Mutating a nanobody against an N-acetyltransferase

The target, an N-acetyltransferase from Phyllobacteriaceae: MVGSVESAHWRAMTPEDVDEVDRIAQIVHPGLPEDRDVLAEKLKLHPEGCFILSNSADGTTLGYLFSHPWKAADAPDLDRLIGELPEPEVYYIHDIALLPAARGLRAGHTASRMIEAHARELGFERMALVSVNNSTGFWVQQGFRIFQVPELAAKLETYGCDAVYMTRILAENPA

The starting nanobody, numbered sequentially along its chain: QVQLQESGGGLVQAGGSLRLSCAASGNIDDFGTMGWYRQAPGKEREFVAAIRRSGTALYADSVKGRFTISRDNAKNTVYLQMNSLKPEDTAVYYCASGGRSYWGQGTQVTVSS

Folding the sequences together gives this model.
């Protein structure tokens, strides 16, 4: 039996990482198989919001994240190319995907803090996401709360039966 | 405005085979990945198989080695060949596309013991 990963760090995603991102997406999101080009597009559109979780010992990829600007009260269509990012209103966390080997490293918490810092640096006052796979409790701990958008209900169903839209207001100075 | 129509379901004895078809029509932007899902009575809908535009296939563990997904992009049709069927494969099978934005009406597969 192989032991757990001892440590990992987030690093900027590069085009060479996309094949491994695709592999991890198939493992973490088996019921939502998106085309490789849809994943690769995130890196093209907003490379500064795309990261890889790397095993500090051997450099193997343990996860990835995508984040980017988006419209308020909206979510991207799954498995569709965006083309161009819309006029920015919120900073959107698109996906954080972690392999089981990365559990226990607080990588999701670290990712949330890193994305928050990035969003503040860009001048955003709000962040948003769609929580899936029973992740709402985690995001509440990160300062997000459920925000009802009746017009989004049909799109949320495509994300999963437990999908909810969540937002977080970024204060100029954290309280 | 995309329509998906499944066909090929029915009643079959355990160990038998069925082939499902899903024909896509309408305002077709590139469909990308197309897939099959199933829902047994009293259970949640679950992923079965998907096939990318490139032809790369993905399978749920429960069906690997028994089911084969394929696509004919000229006809915008996806097929699911189901071999070595088991009673636990009994479900309504749904075709989906567009990141699960488009669903067919479903086709019943019943596997008798």
């Amino acid at each position: 039996m192989v032991g757990s990963v001892e440590s990992a760090h987030w690093r900027a995603m590069t085009p060479e990482d996309v094949d491994e991102v695709d592999r991890i997406a198939q493992i973490v999101h088996p019921g939502l198989p998106e085309d490789r080009d849809v994943l690769a597009e995130k890196l093209k559109l907003h490379p500064e919001g795309c990261f890889i979780l790397s095993n500090s010992a051997d450099g193997t990829t343990l996860g990835y994240l995508f984040s980017h600007p988006w419209k308020a009260a909206d979510a991207p269509d799954l498995d569709r190319l965006i083309g161009e990012l819309p006029e920015p209103e919120v900073y959107y966390i698109h996906d954080i995907a972690l392999l089981p080997a990365a559990r226990g490293l607080r990588a999701g918490h670290t990712a949330s803090r890193m994305i928050e810092a990035h969003a503040r640096e860009l001048g955003f006052e709000r962040m948003a996401l769609v929580s899936v796979n029973n992740s709402t409790g985690f995001w509440v701990q990160q300062g997000f709360r459920i925000f009802q958008v009746p017009e989004l209900a049909a799109k949320l169903e495509t994300y999963g039966c437990d999908a909810v839209y969540m937002t977080r207001i970024l204060a100029e100075n954290p309280a | 405005q995309v329509q998906l129509q499944e066909s090929g379901g029915g009643l079959v004895q355990a160990g038998g085979s069925l082939r499902l078809s899903c024909a896509a029509s309408g305002n077709i932007d590139d469909f990308g990945t197309m897939g099959w899902y199933r829902q047994a009575p009293g259970k949640e809908r679950e992923f079965v198989a998907a096939i990318r535009r490139s032809g790369t296939a993905l399978y749920a563990d429960s069906v690997k080695g028994r089911f084969t997904i394929s696509r004919d992009n000229a006809k915008n049709t996806v097929y699911l060949q189901m071999n070595s069927l088991k009673p636990e494969d009994t479900a309504v099978y749904y075709c989906a596309s567009g990141g699960r934005s488009y669903w067919g009406q479903g086709t019943q597969v019943t596997v008798s013991s």

Every structure and effect on binding described here comes from computation, not experiment.

Candidate 1. Do G32->Y and T33->V, together in the binder's CDR1, favour or disfavour predicted binding? Prediction: they favour it. The glycine only grazed target D35 and D79, whereas tyrosine lies against both and reaches L81. Valine gives up threonine's hydrogen bonds to target P33 and D35, but fits against P33, E34, D35 and D79 and keeps the backbone hydrogen bond to D79. Closer packing probably helps, though the credit is shared. Both mutations are carried forward.

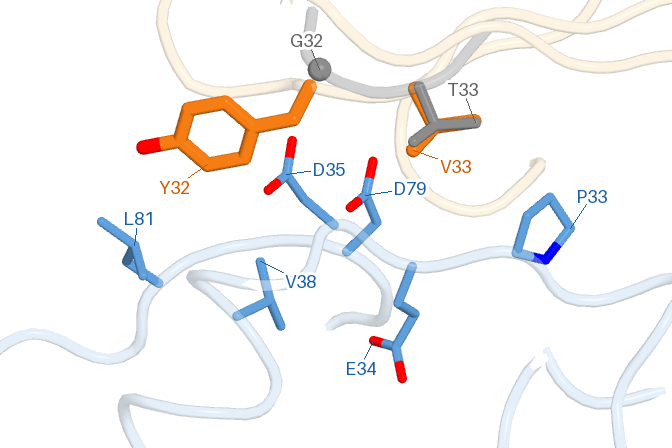
G32->Y and T33->V beside target P33, E34, D35, D79 and L81, with old side chains gray, new ones orange and target residues blue. Only one of the repeated predictions is pictured each time, with dashes for its possible hydrogen bonds; the description keeps to bonds found in a majority of the models.

Candidate 2. Claim: with R100->T in CDR3, the binder is expected to hold the target about as well as the running best. True or false? Prediction: false; it binds far worse. Arginine rested against target L32 and hydrogen-bonded to the backbone of T158 and Y159. Threonine is presumably too short to do likewise, but the variant cannot be placed reliably on the target.

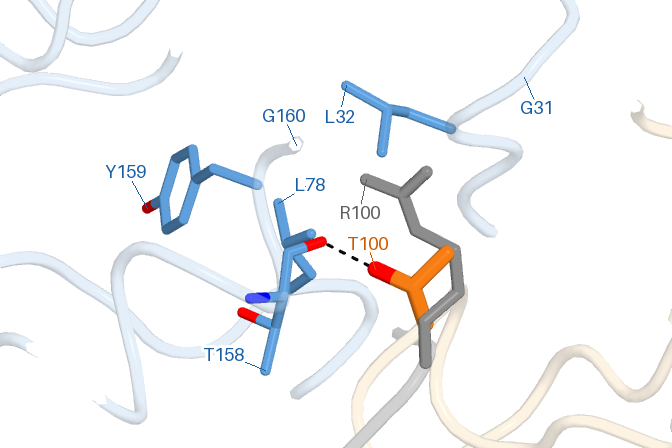
R100->T near target L32, T158 and Y159.

Candidate 3. What is your best estimate: do Y32->N in CDR1 and A50->F in CDR2 strengthen, weaken or preserve binding? Prediction: they weaken it greatly. The ring that covered target D35, D79 and L81 is removed, and a bulky one replaces the alanine next to target P33. Lost packing or crowding could be responsible; with two mutations and no dependable modelled complex, we cannot tell.

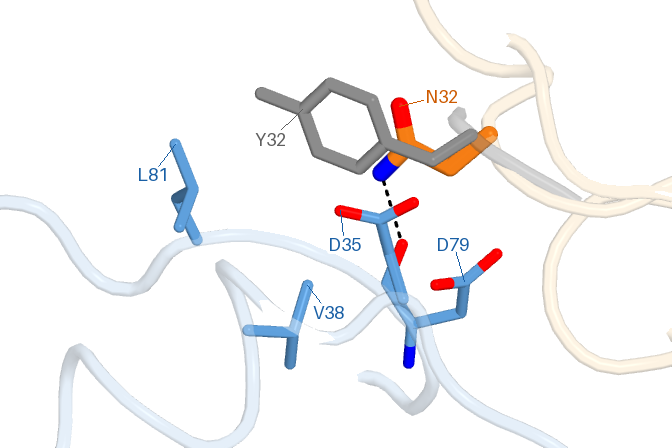
Y32->N near target D35, V38, D79 and L81.

Candidate 4. Is the computed effect of S101->R, in CDR3, on affinity positive, negative or null? Prediction: positive. Serine hardly met target T158. Arginine stretches along target D77 and R80 and hydrogen-bonds to the backbone of L78, while binder R100 gains a hydrogen bond to the backbone of target G31. These gains apparently outweigh the like charge of nearby R80. R101 is kept.

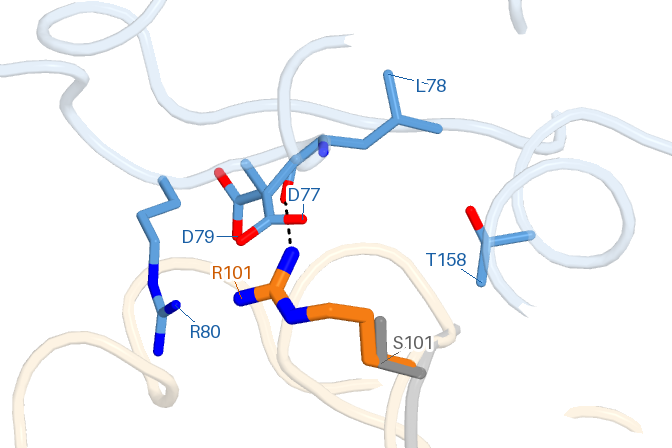
S101->R near target D77, L78, R80 and T158.

Candidate 5. With L58->T in CDR2, does the modelled binder hold the target less or more avidly than the running best? Prediction: more avidly. Both side chains touch target Q26, and binder R52 now does too. Yet R52 loses its salt bridge to target D22 and its hydrogen bond to the E34 backbone, and binder F47 leaves target P33. A smaller, polar residue may suit the glutamine, but the contacts do not really explain the gain. T58 joins the running best.

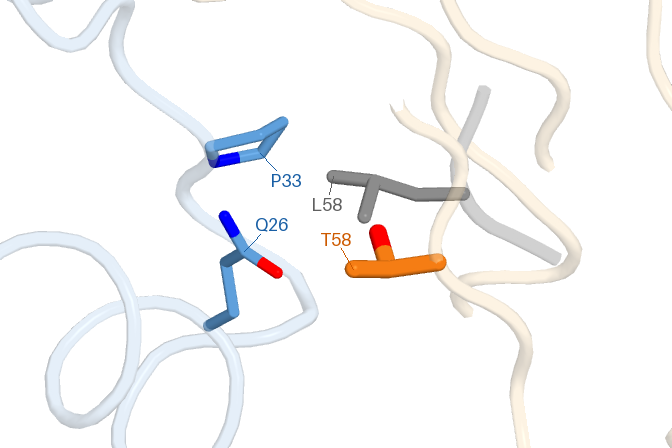
L58->T near target Q26 and P33.

Candidate 6. Would one anticipate V33->T, restoring the original CDR1 residue, to bind less well than the running best? Prediction: yes, weaker binding is anticipated. Threonine adds a hydrogen bond to the backbone of target D35 and keeps the one to D79, but of valine's packing against P33, E34, D35 and D79, only P33 remains. The two are similar in shape, so this spot seems to prefer a methyl to a hydroxyl.

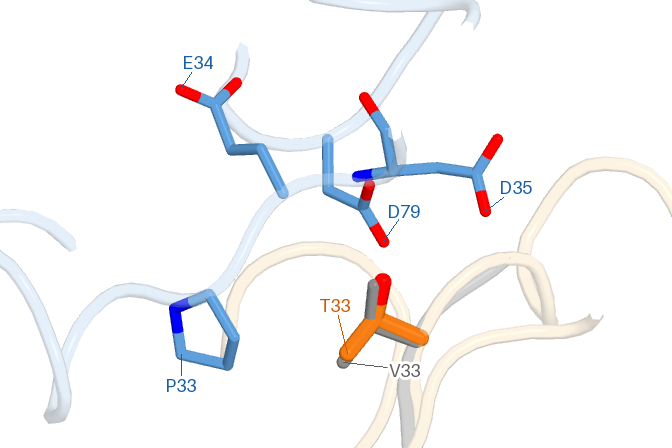
V33->T near target P33, E34, D35 and D79.

Candidate 7. Does R100->K in CDR3 favour or disfavour predicted binding? Prediction: it disfavours it. Lysine stays against target T158 but loses the contact with L32 and the hydrogen bond to the G31 backbone. Binder R52 regains its salt bridge to target D22, without rescuing the variant. Since the charge is unchanged, arginine's reach and flat, hydrogen-bonding tip probably matter.

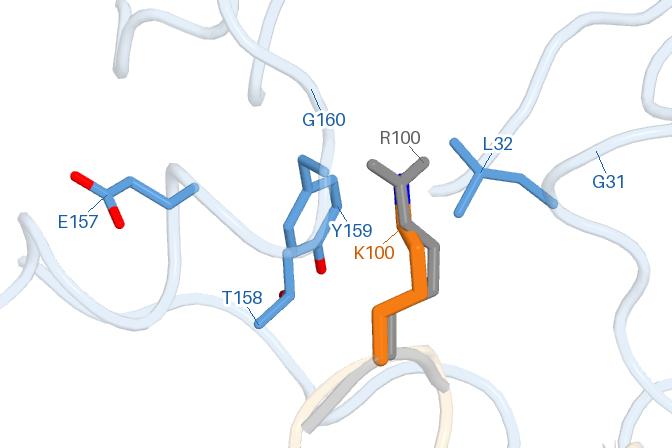
R100->K near target G31, L32 and T158.

Candidate 8. Claim: the CDR2 variant A50->K and the running best have about equal computed affinity. True or false? Prediction: false; the variant binds worse. Lysine trades alanine's contact with target P33 for hydrogen bonds to the backbone of P30 and L32. Binder R52 and T58 also gain polar contacts, while packing is lost between T58 and target Q26 and between binder R101 and target R80. Enclosing a long, charged side chain here may cost more than those bonds repay.

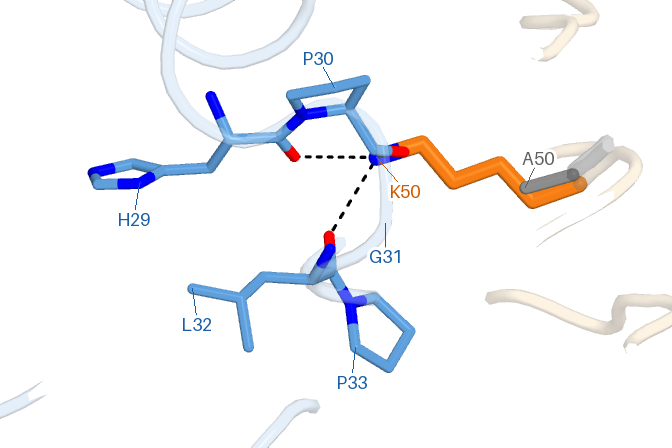
A50->K near target P30, L32 and P33.

Candidate 9. By your estimate, does G98->K in CDR3 strengthen, weaken or preserve binding? Prediction: it weakens it greatly. Glycine just brushed target L78, and lysine does little more with L78 and D79. Meanwhile binder A50 parts from target P33, and binder R100 from target T158. The added side chain seems to disturb the fit, perhaps because the loop needs glycine's small size or backbone freedom.

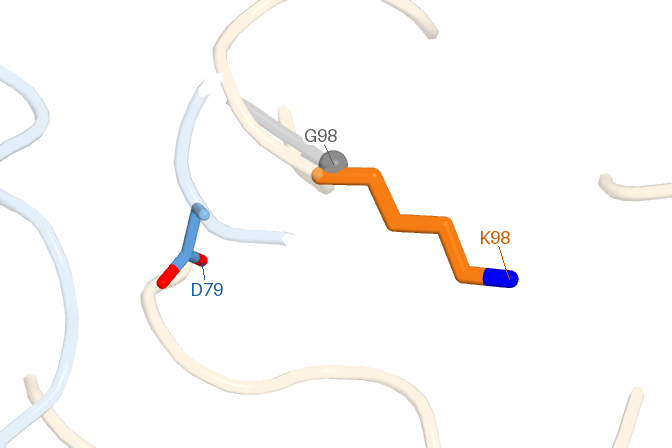
G98->K near target D79.

Candidate 10. Is the modelled effect on affinity of G98->W with R101->Y, both in CDR3, positive, negative or null? Prediction: strongly negative. Tryptophan adds great bulk near target L78, and tyrosine replaces the arginine that engaged D77, L78 and R80. Either could be harmful, and no trustworthy bound arrangement emerges to separate them.

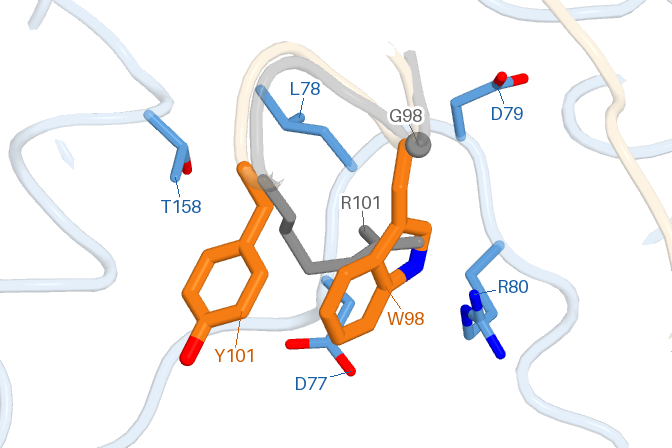
G98->W and R101->Y near target D77, L78, D79 and R80.

Candidate 11. Is the CDR3 variant G99->V expected to bind less or more avidly than the running best? Prediction: far less avidly. Glycine sat lightly by target L78, D79 and T158. Valine makes hydrophobic contact with L32 and L78, but binder R101 loses its packing against target R80. Such a small change in contacts hardly explains the drop; a branched side chain may strain a loop shape that glycine allows.

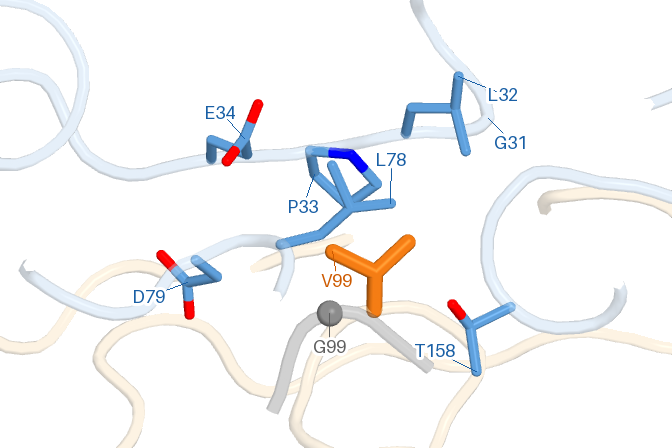
G99->V near target L32, L78, D79 and T158.

Candidate 12. Would one anticipate G98->R with G99->N, in CDR3, to bind less well than the running best? Prediction: yes, much weaker binding is anticipated. Both glycines beside target L78 acquire polar side chains, and the binder's position becomes too uncertain to read contacts from. The result agrees with the single mutations at these sites, suggesting a need for room or flexibility.

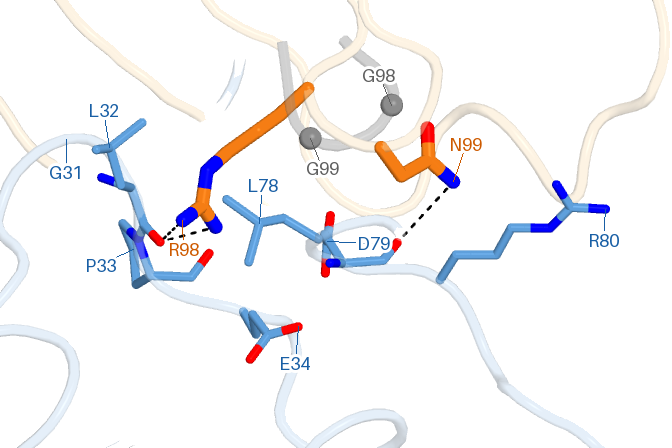
G98->R and G99->N near target L32, L78, D79 and R80.

Candidate 13. Do V33->T in CDR1 and T58->D in CDR2 together favour or disfavour predicted binding? Prediction: they strongly disfavour it. T33 again exchanges packing for a hydrogen bond to the backbone of target D35, and D58 still touches target Q26. Binder R52 recovers its bonds to target D22 and E34, but binder R100 leaves target T158. The loss exceeds that from V33->T alone, so aspartate probably adds harm, perhaps by bringing negative charge toward an acidic surface.

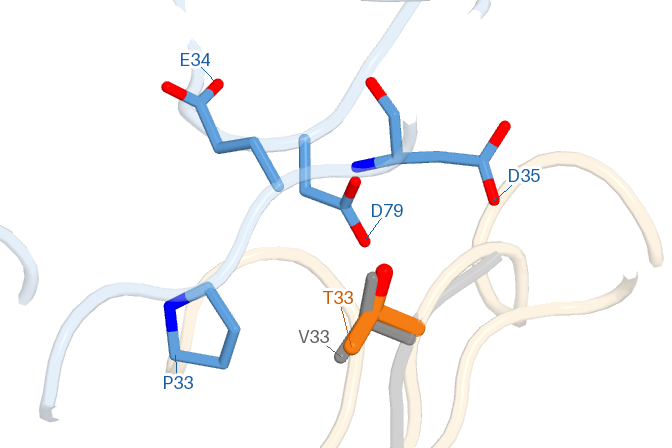
V33->T near target P33, E34, D35 and D79.

Candidate 14. Claim: R101->N in CDR3 leaves computed binding about equal to that of the running best. True or false? Prediction: false; the variant binds worse. Asparagine only skims target R80 and T158, giving up the D77 contact and the hydrogen bond to the L78 backbone. Binder D30 also loses its salt bridge to target R80, and binder R100 its contact with T158. Like serine, asparagine appears too short, even though it avoids the like charge.

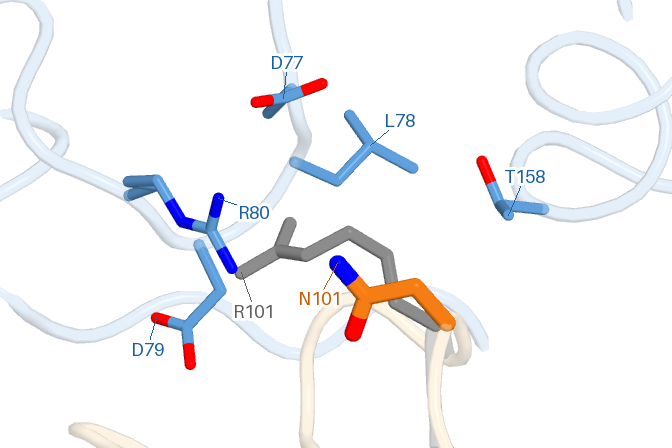
R101->N near target D77, L78, R80 and T158.

Candidate 15. Would you estimate that V33->L in CDR1 strengthens, weakens or preserves binding? Prediction: it weakens it greatly. Leucine meets the same target residues as valine and keeps the backbone hydrogen bond to D79. However, binder Y37 loses its hydrogen bond to target G31, and binder A50 its contact with target P33, despite new polar contacts from binder R52 and T58. The extra carbon may wedge the surfaces apart.

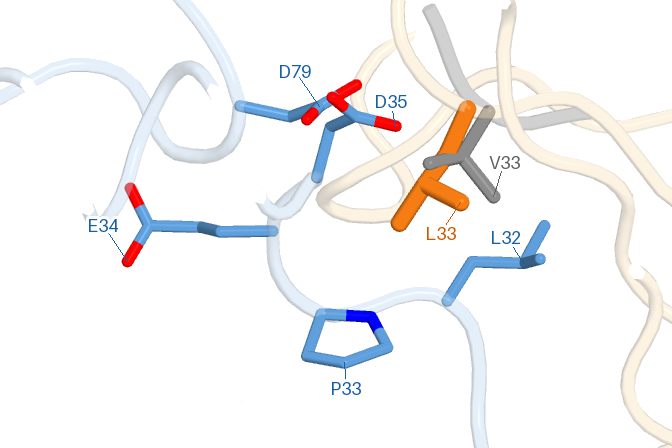
V33->L near target P33, E34, D35 and D79.

Candidate 16. Is the computed effect on affinity of Y32->T in CDR1 with G99->D in CDR3 positive, negative or null? Prediction: strongly negative. Threonine keeps contact with target D35 and hydrogen-bonds to D79, but no longer covers V38 and L81. Aspartate touches target L78 and forms a salt bridge with R80, while binder R101 loses its hold on D77, L78 and R80. The new polar bonds seem poor compensation, though neither mutation can be blamed alone.

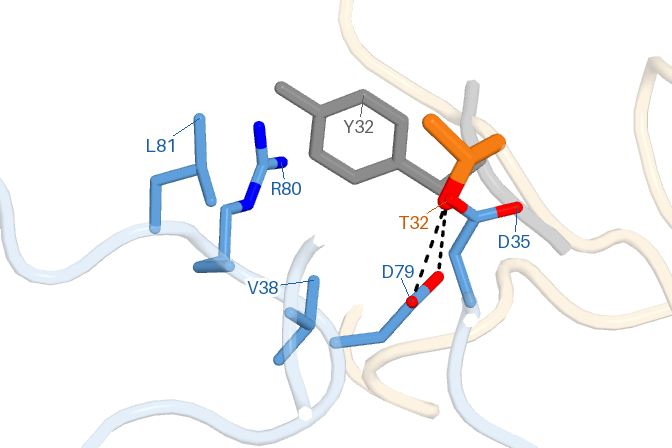
Y32->T near target D35, V38, D79 and L81.

The best design overall is candidate 5, which carries G32->Y, T33->V, L58->T and S101->R. Its modelled interface is confident, and it is predicted to bind far better than the starting nanobody.

Its sequence: QVQLQESGGGLVQAGGSLRLSCAASGNIDDFYVMGWYRQAPGKEREFVAAIRRSGTATYADSVKGRFTISRDNAKNTVYLQMNSLKPEDTAVYYCASGGRRYWGQGTQVTVSS

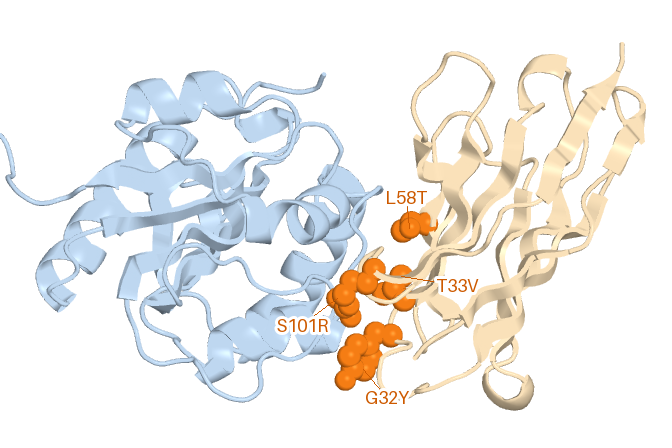
The whole final complex, with the target pale blue, the binder pale orange and side chains that differ from the start as orange spheres.

The predictions favour a binder that fits closely against two target loops, P30 to D35 and D77 to L81. In CDR1 they favour valine at 33, a compact nonpolar side chain, over threonine or leucine. Tyrosine at 32 covers target D35, V38, D79 and L81, although it was never changed alone. In CDR3 they favour glycines at 98 and 99, then two arginines: R100 to reach target G31, L32 and T158, and R101 to reach D77, L78 and R80. In CDR2 they favour a small alanine at 50 against target P33 and threonine at 58 beside target Q26. The unmutated binder residues D30, Y37, F47 and R52 complete the interface.

The predictions argue against bulk at binder positions 50, 98 and 99, shorter replacements for either CDR3 arginine, and probably negative charge at 58. They also caution against trading a close fit for extra hydrogen bonds or salt bridges: the bridge from binder R52 to target D22 returns in several candidates predicted to bind worse.